The target was DmpM, the stimulatory component of phenol 2-monooxygenase from Pseudomonas sp.

Target sequence: SSLVYIAFQDNDNARYVVEAIIQDNPHAVVQHHPAMIRIEAEKRLEIRRETVEENLGRAWDVQEMLVDVITIGGNVDEDDDRFVLEWKN

Starting nanobody, numbered sequentially along its chain: EVQLVESGGGVVQPGGSLRLSCAASGFTLSKRVMYWYRQAAGIERELIASIYKGGSTYYVKSVKGRFTISRDNSENTMYLQMNSLRAEDTGLYYCATLLYDPRTGETHLHWGQGTLVTVSS

Co-folded model of the target and the binder:
């Protein structure tokens, strides 16, 4: 499968991150479950610090979201301004 | 086999210092983003510091200015220098990294066993 995904606990902080993901990944599909939000896409999802900061209205670092993450599908490539999920063959 | 082994914990008085070590095997530490977490009794683990592949660092507000993360790539080891320790710094300290499991296609946070830091008067 070439699907990547990330699932967050459904809380206020995670919602700002989820909204930023939807904005930057128009091909992504969002699934709402009790206490969890799962986002999935073909091959690639990118979480950008700049977009999350715009939504939050404050400085934010990408690793802040890790406390709210339940599961990650795919390989992760991360630096200080983005967190990328990639399918690898 | 990937392993992370923390050491350097102990008992120290408030205002004291400790240096924690995280020895990595089974991967090259400098090719990954590495994390320090801590866990106090009755509380979930919390991220406290990160070091990125290029060497830039991140600290949560509660430790910024008091703790310094560093690494020695020739020894494949990460460090956490903890200064001006307070009672609320007491807890188990873990180093961690994200690991991709090709069998499941999932990435998980992998932890060491932890090293205990006790700050007591």
């Amino acid at each position: 499968s070439s699907l990547v995904y990330i699932a967050f606990q459904d809380n206020d902080n995670a919602r700002y991150v989820v909204e930023a993901i939807i904005q930057d990944n128009p091909h992504a599909v969002v699934q709402h479950h009790p206490a969890m939000i799962r986002i999935e896409a073909e091959k690639r999802l990118e979480i950008r610090r700049e977009t999350v900061e715009e939504n939050l209205g404050r400085a934010w670092d990408v690793q802040e979201m890790l406390v709210d993450v339940i599961t990650i599908g795919g390989n992760v490539d991360e630096d200080d301004d983005r967190f990328v999920l990639e399918w690898k063959n | 086999e990937v392993q992370l082994v923390e050491s350097g914990g102990g008992v120290v008085q408030p205002g004291g210092s400790l240096r924690l070590s995280c020895a990595a095997s089974g991967f090259t530490l400098s090719k990954r983003v590495m994390y320090w977490y801590r866990q106090a009794a009755g509380i979930e683990r919390e991220l406290i510091a990160s070091i990125y592949k290029g060497g830039s660092t991140y600290y949560v507000k509660s430790v910024k200015g008091r703790f310094t993360i560093s690494r020695d790539n020739s020894e494949n080891t990460m460090y956490l220098q903890m200064n001006s320790l307070r009672a609320e710094d007491t807890g188990l300290y873990y180093c961690a990294t994200l690991l991709y499991d090709p069998r499941t296609g999932e990435t998980h946070l992998h932890w060491g066993q932890g090293t205990l830091v006790t700050v007591s008067s």

All structures and outcomes here were predicted rather than measured, and experiments might tell a different story.

The first variant combined Val33→Tyr in CDR1, Tyr52→Thr and Thr57→Ile in CDR2, and Gly105→Arg in CDR3, and it ranked far worse than the starting design. Originally, Val33 had rested against target Glu78, Tyr52 had hydrogen-bonded to target Asp61 and Gln63, and Gly105 had paired its backbone with that of target Gly74. Thr57 had no lasting contact. The variant could not be placed reliably on the target, so no single edit could be blamed. The starting design remained the running best.

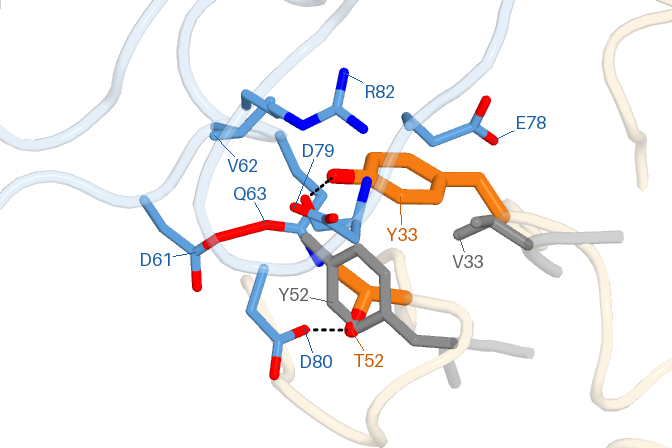
Val33→Tyr and Tyr52→Thr near target Asp61, Gln63 and Glu78 to Asp80, with old side chains gray, new ones orange and target residues blue. These views use one predicted model apiece and draw its polar contacts as dashes; the discussion ignores those that don't recur across predictions.

His108→Phe, alone in CDR3, left the ranking about the same. Neither ring held a consistent contact with the target. New packing appeared elsewhere, including binder Tyr37 against target Val67, but the edit was not kept.

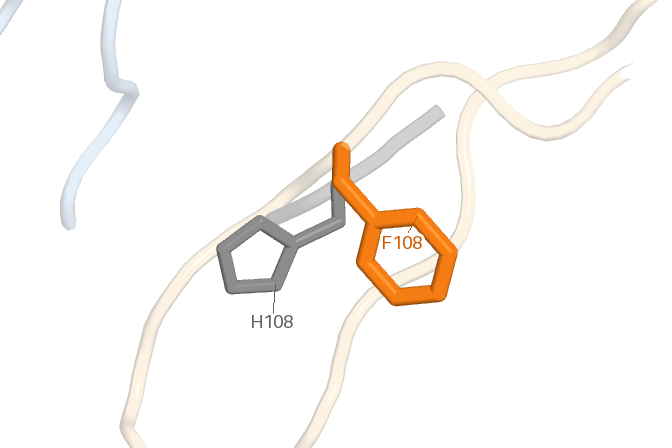
His108→Phe, with no target residue close enough to be drawn.

With Arg32→Gln, Val33→Tyr, Tyr58→Lys and Gly105→Arg, the next variant ranked better and became the running best. Binder position 32 stayed off the interface. Tyr33 kept valine's packing on target Glu78 and added hydrogen bonds to that residue's backbone and to target Asp77. In CDR2, where Tyr58 had only leaned on target Asp61, Lys58 formed a salt bridge with it and touched target Asp80, though it also came near the like charge of target Arg49. Arg105 exchanged glycine's backbone hydrogen bond for packing on target Trp87.

The pose shifted too, bringing binder Tyr37 onto target Gln63 and Val67 and breaking the salt bridge from binder Lys53 to target Asp77. A hydroxyl and a positive charge plausibly suited this acidic surface, but no edit was isolated. Tyr33 and Arg105, both present in the first variant, were evidently acceptable in different company.

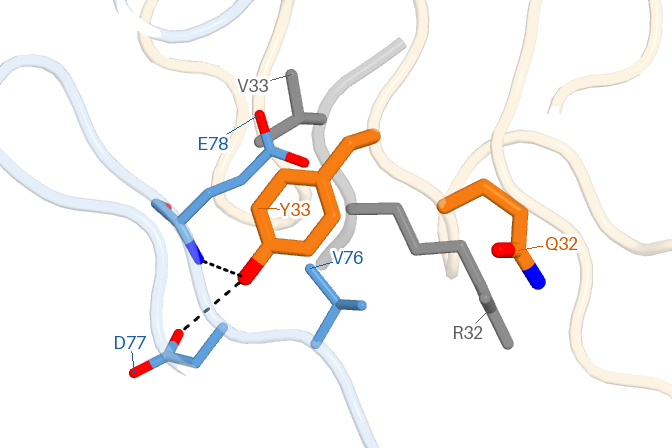
Val33→Tyr and Arg32→Gln, shown with target Val76, Asp77 and Glu78.

Met34→Leu, Tyr52→Thr, Ser56→Thr and Thr57→Ile together were expected neither to help nor to hurt, and were set aside. Of these binder positions, only 52 met the target. Its tyrosine had packed against and hydrogen-bonded to target Asp79 and Asp80, whereas the shorter threonine just grazed target Glu78 and Asp79. Either the tyrosine's contacts mattered little, or gains elsewhere, such as a hydrogen bond from binder Glu44 to target Asn13, made up for them.

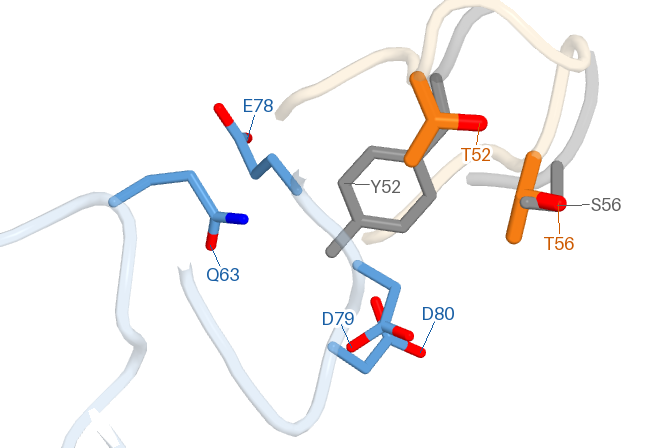
Tyr52→Thr and Ser56→Thr, shown with target Gln63 and Glu78 to Asp80.

A related variant joined Met34→Leu and Tyr52→Thr to His108→Phe and Leu109→Met, and ranked slightly better. Leu34 made no regular contact, and Thr52 again gave up the tyrosine's hydrogen bonds. His108 had been hydrogen-bonded to target Thr71 in the shifted pose, while Phe108 only brushed target Ile70. Met109, in CDR3, lay against target Leu66 as leucine had. In the binder's framework, Glu44 again reached target Asn13, and Arg45 settled on target Val67. The contacts of the edited residues did not explain the small gain, but all four edits passed into the new running best.

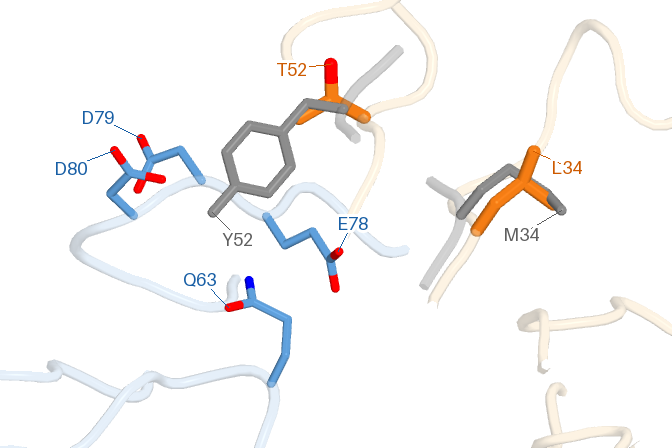
Tyr52→Thr and Met34→Leu, shown with target Gln63 and Glu78 to Asp80.

Gln32→Tyr and Met109→Ile, made with the reversals Thr52→Tyr and Arg105→Gly, ranked level with the running best and were not retained. Tyr32 found no partner, and Ile109 kept the contact with target Leu66. Tyr52 recovered its hydrogen bonding to target Asp80, while Gly105 scarcely reached target Trp87, from which binder Tyr100 also parted. Gains on the acidic patch may have offset losses around the tryptophan.

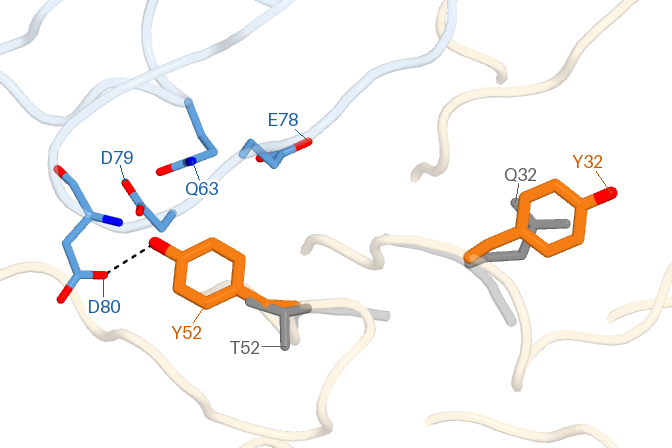
Thr52→Tyr and Gln32→Tyr, shown with target Gln63 and Glu78 to Asp80.

The single edit Met109→Val was expected to help slightly, and it was carried into the running best. Like methionine, valine packed against Leu66 in the target's helix. Meanwhile, binder Tyr33 moved off target Val76 to lie against target Gln63 and Asp79 and hydrogen-bond to target Asp80. A compact hydrophobic side chain may have let the binder settle more comfortably, although the unchanged partner at the edited position offered no clear explanation.

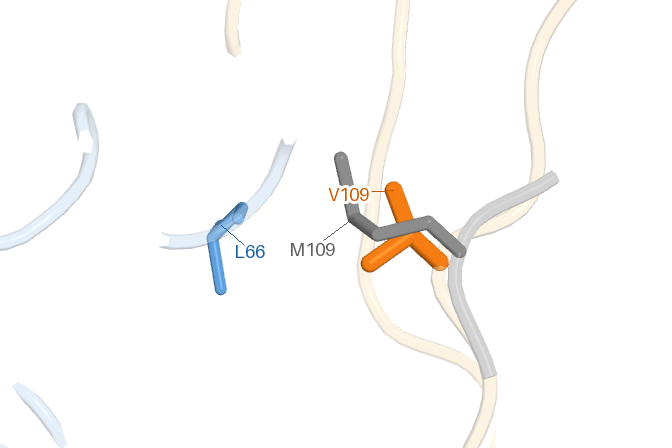
Met109→Val beside target Leu66.

Four consecutive CDR3 edits, Arg105→Asp, Glu106→Val, Thr107→Met and Phe108→Val, gave a variant that ranked far worse. In the running best, Arg105 lay on target Trp87, Glu106 hydrogen-bonded to target Tyr5, and Phe108 rested on target Thr71. Thr107 gripped a target strand, pairing backbones with its Ile72, packing against target Ile72 and Val76, and hydrogen-bonding to the backbone of target Gly74. No dependable pose emerged for the variant. Disruption along this strand was a likely cause, though the edits could not be separated.

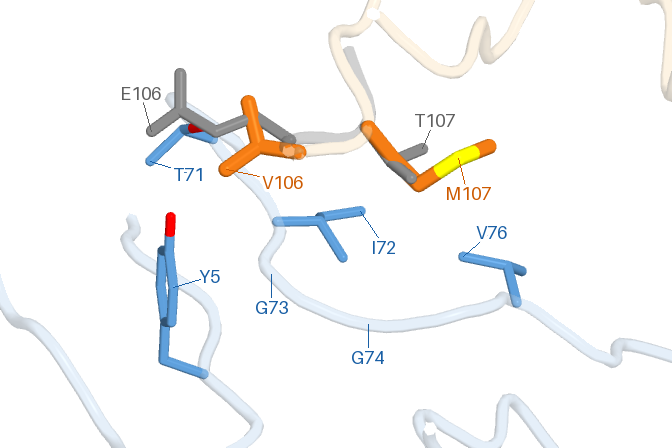
Thr107→Met and Glu106→Val, shown with target Tyr5, Thr71 to Gly74, and Val76.

Tyr35→Gln, Tyr100→Ile, Glu106→Met and Thr107→Leu were together expected to hurt greatly. In CDR1, Tyr35 had spanned target Gln63, Leu66 and Glu78 and hydrogen-bonded to the glutamate, but Gln35 held none of these contacts. The binder took a different pose, with Ile100 on target Ile72 instead of Trp87, and Met106 only skimming target Ile70 and Thr71. Leu107 paired its backbone with target Ile70 rather than Ile72. CDR3 had thus slipped along the strand, perhaps because the polar side chains that helped align it were gone.

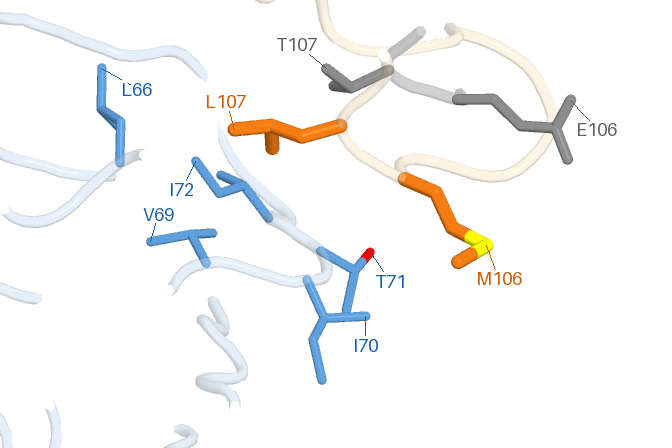
Thr107→Leu and Glu106→Met near target Leu66 and Val69 to Ile72, with the old binder laid onto the new pose.

On its own, Thr107→Trp ranked far worse. The local contacts did not explain the size of the drop, since tryptophan kept the backbone pairing with target Ile72, the packing on target Ile72 and Val76, and a hydrogen bond to target Gly74. Elsewhere, however, binder Leu98 lost target Val76, binder Tyr100 lost target Trp87, and binder Tyr33 lost target Asp79. The bulky indole may have fitted only by loosening the interface around it.

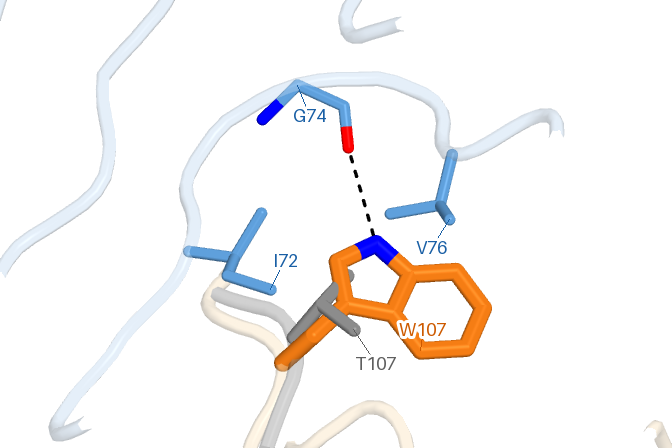
Thr107→Trp beside target Ile72, Gly74 and Val76.

Next came Tyr33→Ala, Leu98→Glu, Phe108→Gly and Val109→His, a combination expected to hurt severely. Leu98, in CDR3, had occupied a hydrophobic patch formed by target Leu66, Val76 and Phe83, and binder Val109 had shared that leucine. Burying a charged glutamate and a polar histidine there would probably be costly, while alanine and glycine removed the rings that had lain on target Glu78 and Thr71. Without a trustworthy pose for the variant, these remained inferences.

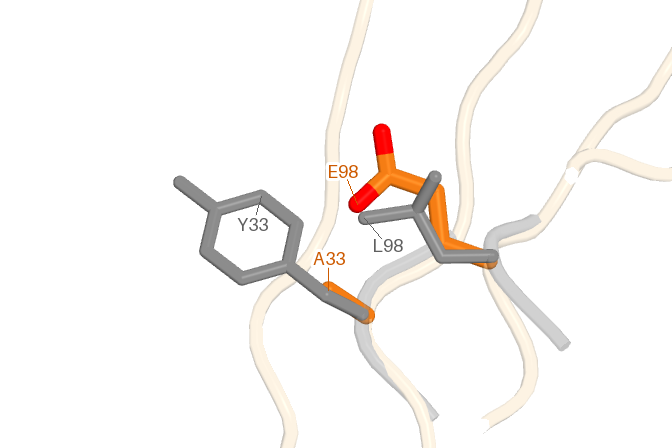
Tyr33→Ala and Leu98→Glu, with the old binder laid onto the new pose and no target residue near enough to be drawn.

After Tyr33→Val, Thr52→Ile, Lys58→Val and Tyr100→Phe, the ranking hardly moved, and the running best stood. Val33 kept only the packing on target Glu78, and Val58 lost lysine's salt bridges to target Asp61 and Asp80. In return, Ile52 packed against target Asp79 and Asp80, and binder Lys53 regained its salt bridge to target Asp77. The acidic patch apparently accepted more than one arrangement. Phe100 stayed on target Trp87, suggesting that this contact did not need tyrosine's hydroxyl.

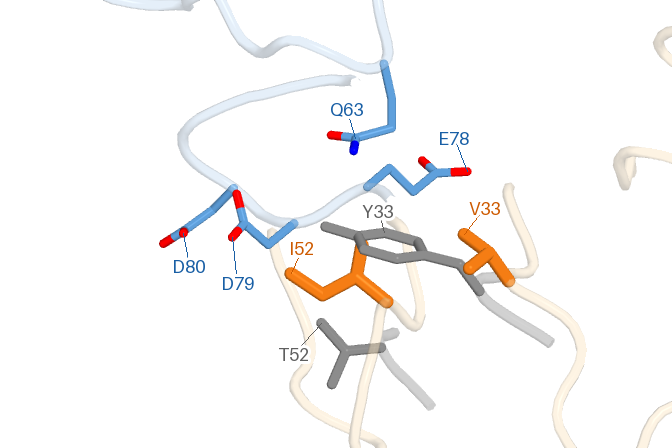
Tyr33→Val and Thr52→Ile, shown with target Gln63 and Glu78 to Asp80.

A variant carrying Tyr33→His, Lys58→Arg, Thr107→Pro and Phe108→Ser ranked much worse, and its placement on the target was uncertain. Proline lacks an amide hydrogen and restricts the backbone, so it may have broken the pairing with target Ile72. Arg58 preserved the positive charge that had faced target Asp61 and Asp80, but with a different shape, and His33 and Ser108 both shortened side chains that had touched the target. Any of these could have contributed.

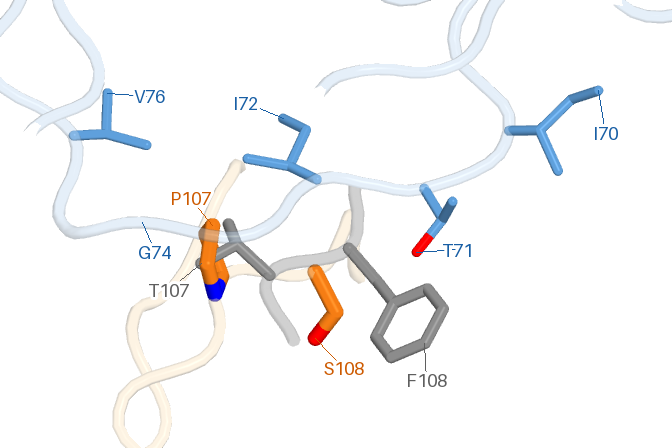
Thr107→Pro and Phe108→Ser, shown with target Ile70 to Ile72, Gly74 and Val76.

The reversal Phe108→His made little difference to the ranking and was not adopted. Phenylalanine had rested on target Thr71, whereas histidine made only glancing contact with target Ile70 and Thr71. Like the earlier swap in the opposite direction, this suggested that either ring would serve.

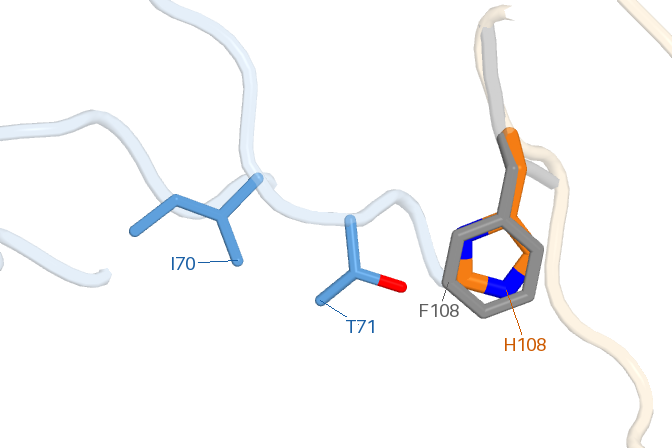
Phe108→His beside target Ile70 and Thr71.

Tyr33→Asn, Lys58→Trp, Leu98→Val and Phe108→Gln were expected to hurt by a wide margin, and yielded no reliable pose. Val98, although hydrophobic, may have been too short to span target Leu66, Val76 and Phe83. Trp58 put uncharged bulk where lysine had paired with target Asp61 and Asp80, and Asn33 and Gln108 replaced packing rings with amides. Since valines at binder positions 33 and 58 had been tolerated, losing the tyrosine and lysine seemed an incomplete explanation.

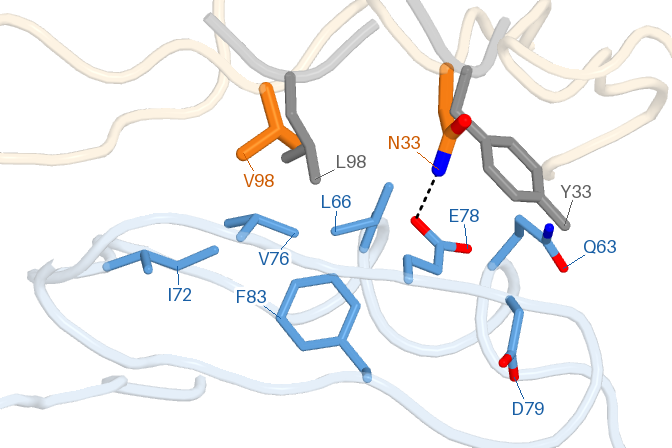
Leu98→Val and Tyr33→Asn, shown with target residues including Leu66, Val76, Glu78 and Phe83.

The overall best was the variant produced by Met109→Val, which ranked far better than the start and had a confidently predicted interface. Relative to the start, it carried Arg32→Gln, Val33→Tyr, Met34→Leu, Tyr52→Thr, Tyr58→Lys, Gly105→Arg, His108→Phe and Leu109→Val.

Final sequence: EVQLVESGGGVVQPGGSLRLSCAASGFTLSKQYLYWYRQAAGIERELIASITKGGSTKYVKSVKGRFTISRDNSENTMYLQMNSLRAEDTGLYYCATLLYDPRTRETFVHWGQGTLVTVSS

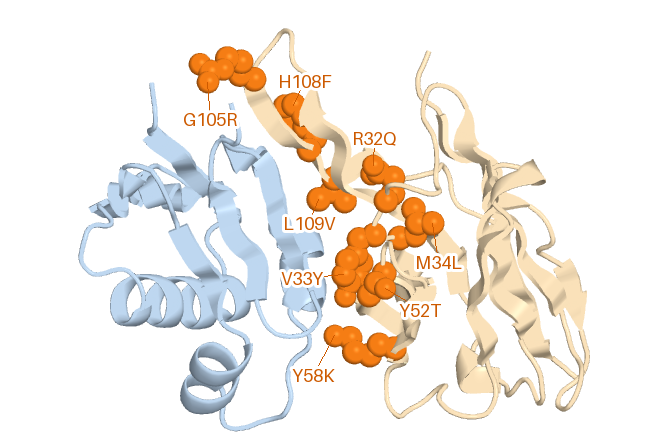
The whole final complex, with the target pale blue, the binder pale orange and the side chains that differ from the start as orange spheres.

The predictions favored a binder whose CDR3 paired with the target strand at Ile72, with a small, polar threonine at binder position 107 and Glu106 reaching target Tyr5. They also favored hydrophobic cover for target Leu66, Val76 and Phe83, supplied by binder Leu98 and a compact Val109. Binder Tyr35 bridged the target's helix and its Glu78, while framework Tyr37, Arg45 and Trp111 gathered around target Val67.

Elsewhere the predictions allowed more freedom. Binder Tyr33 and Lys58 suited the acidic surface of target Asp61 and Glu78 to Asp80, although valines did about as well in a variant with Ile52. Tyrosine or phenylalanine at binder position 100 could join Arg105 on target Trp87, and phenylalanine or histidine served at binder position 108. The clearest thing to avoid was the bulk of tryptophan at binder position 107. Proline, leucine or methionine there, a charged or shorter residue at 98, and loss of the ring at 35 were also disfavored, though only tested alongside other edits.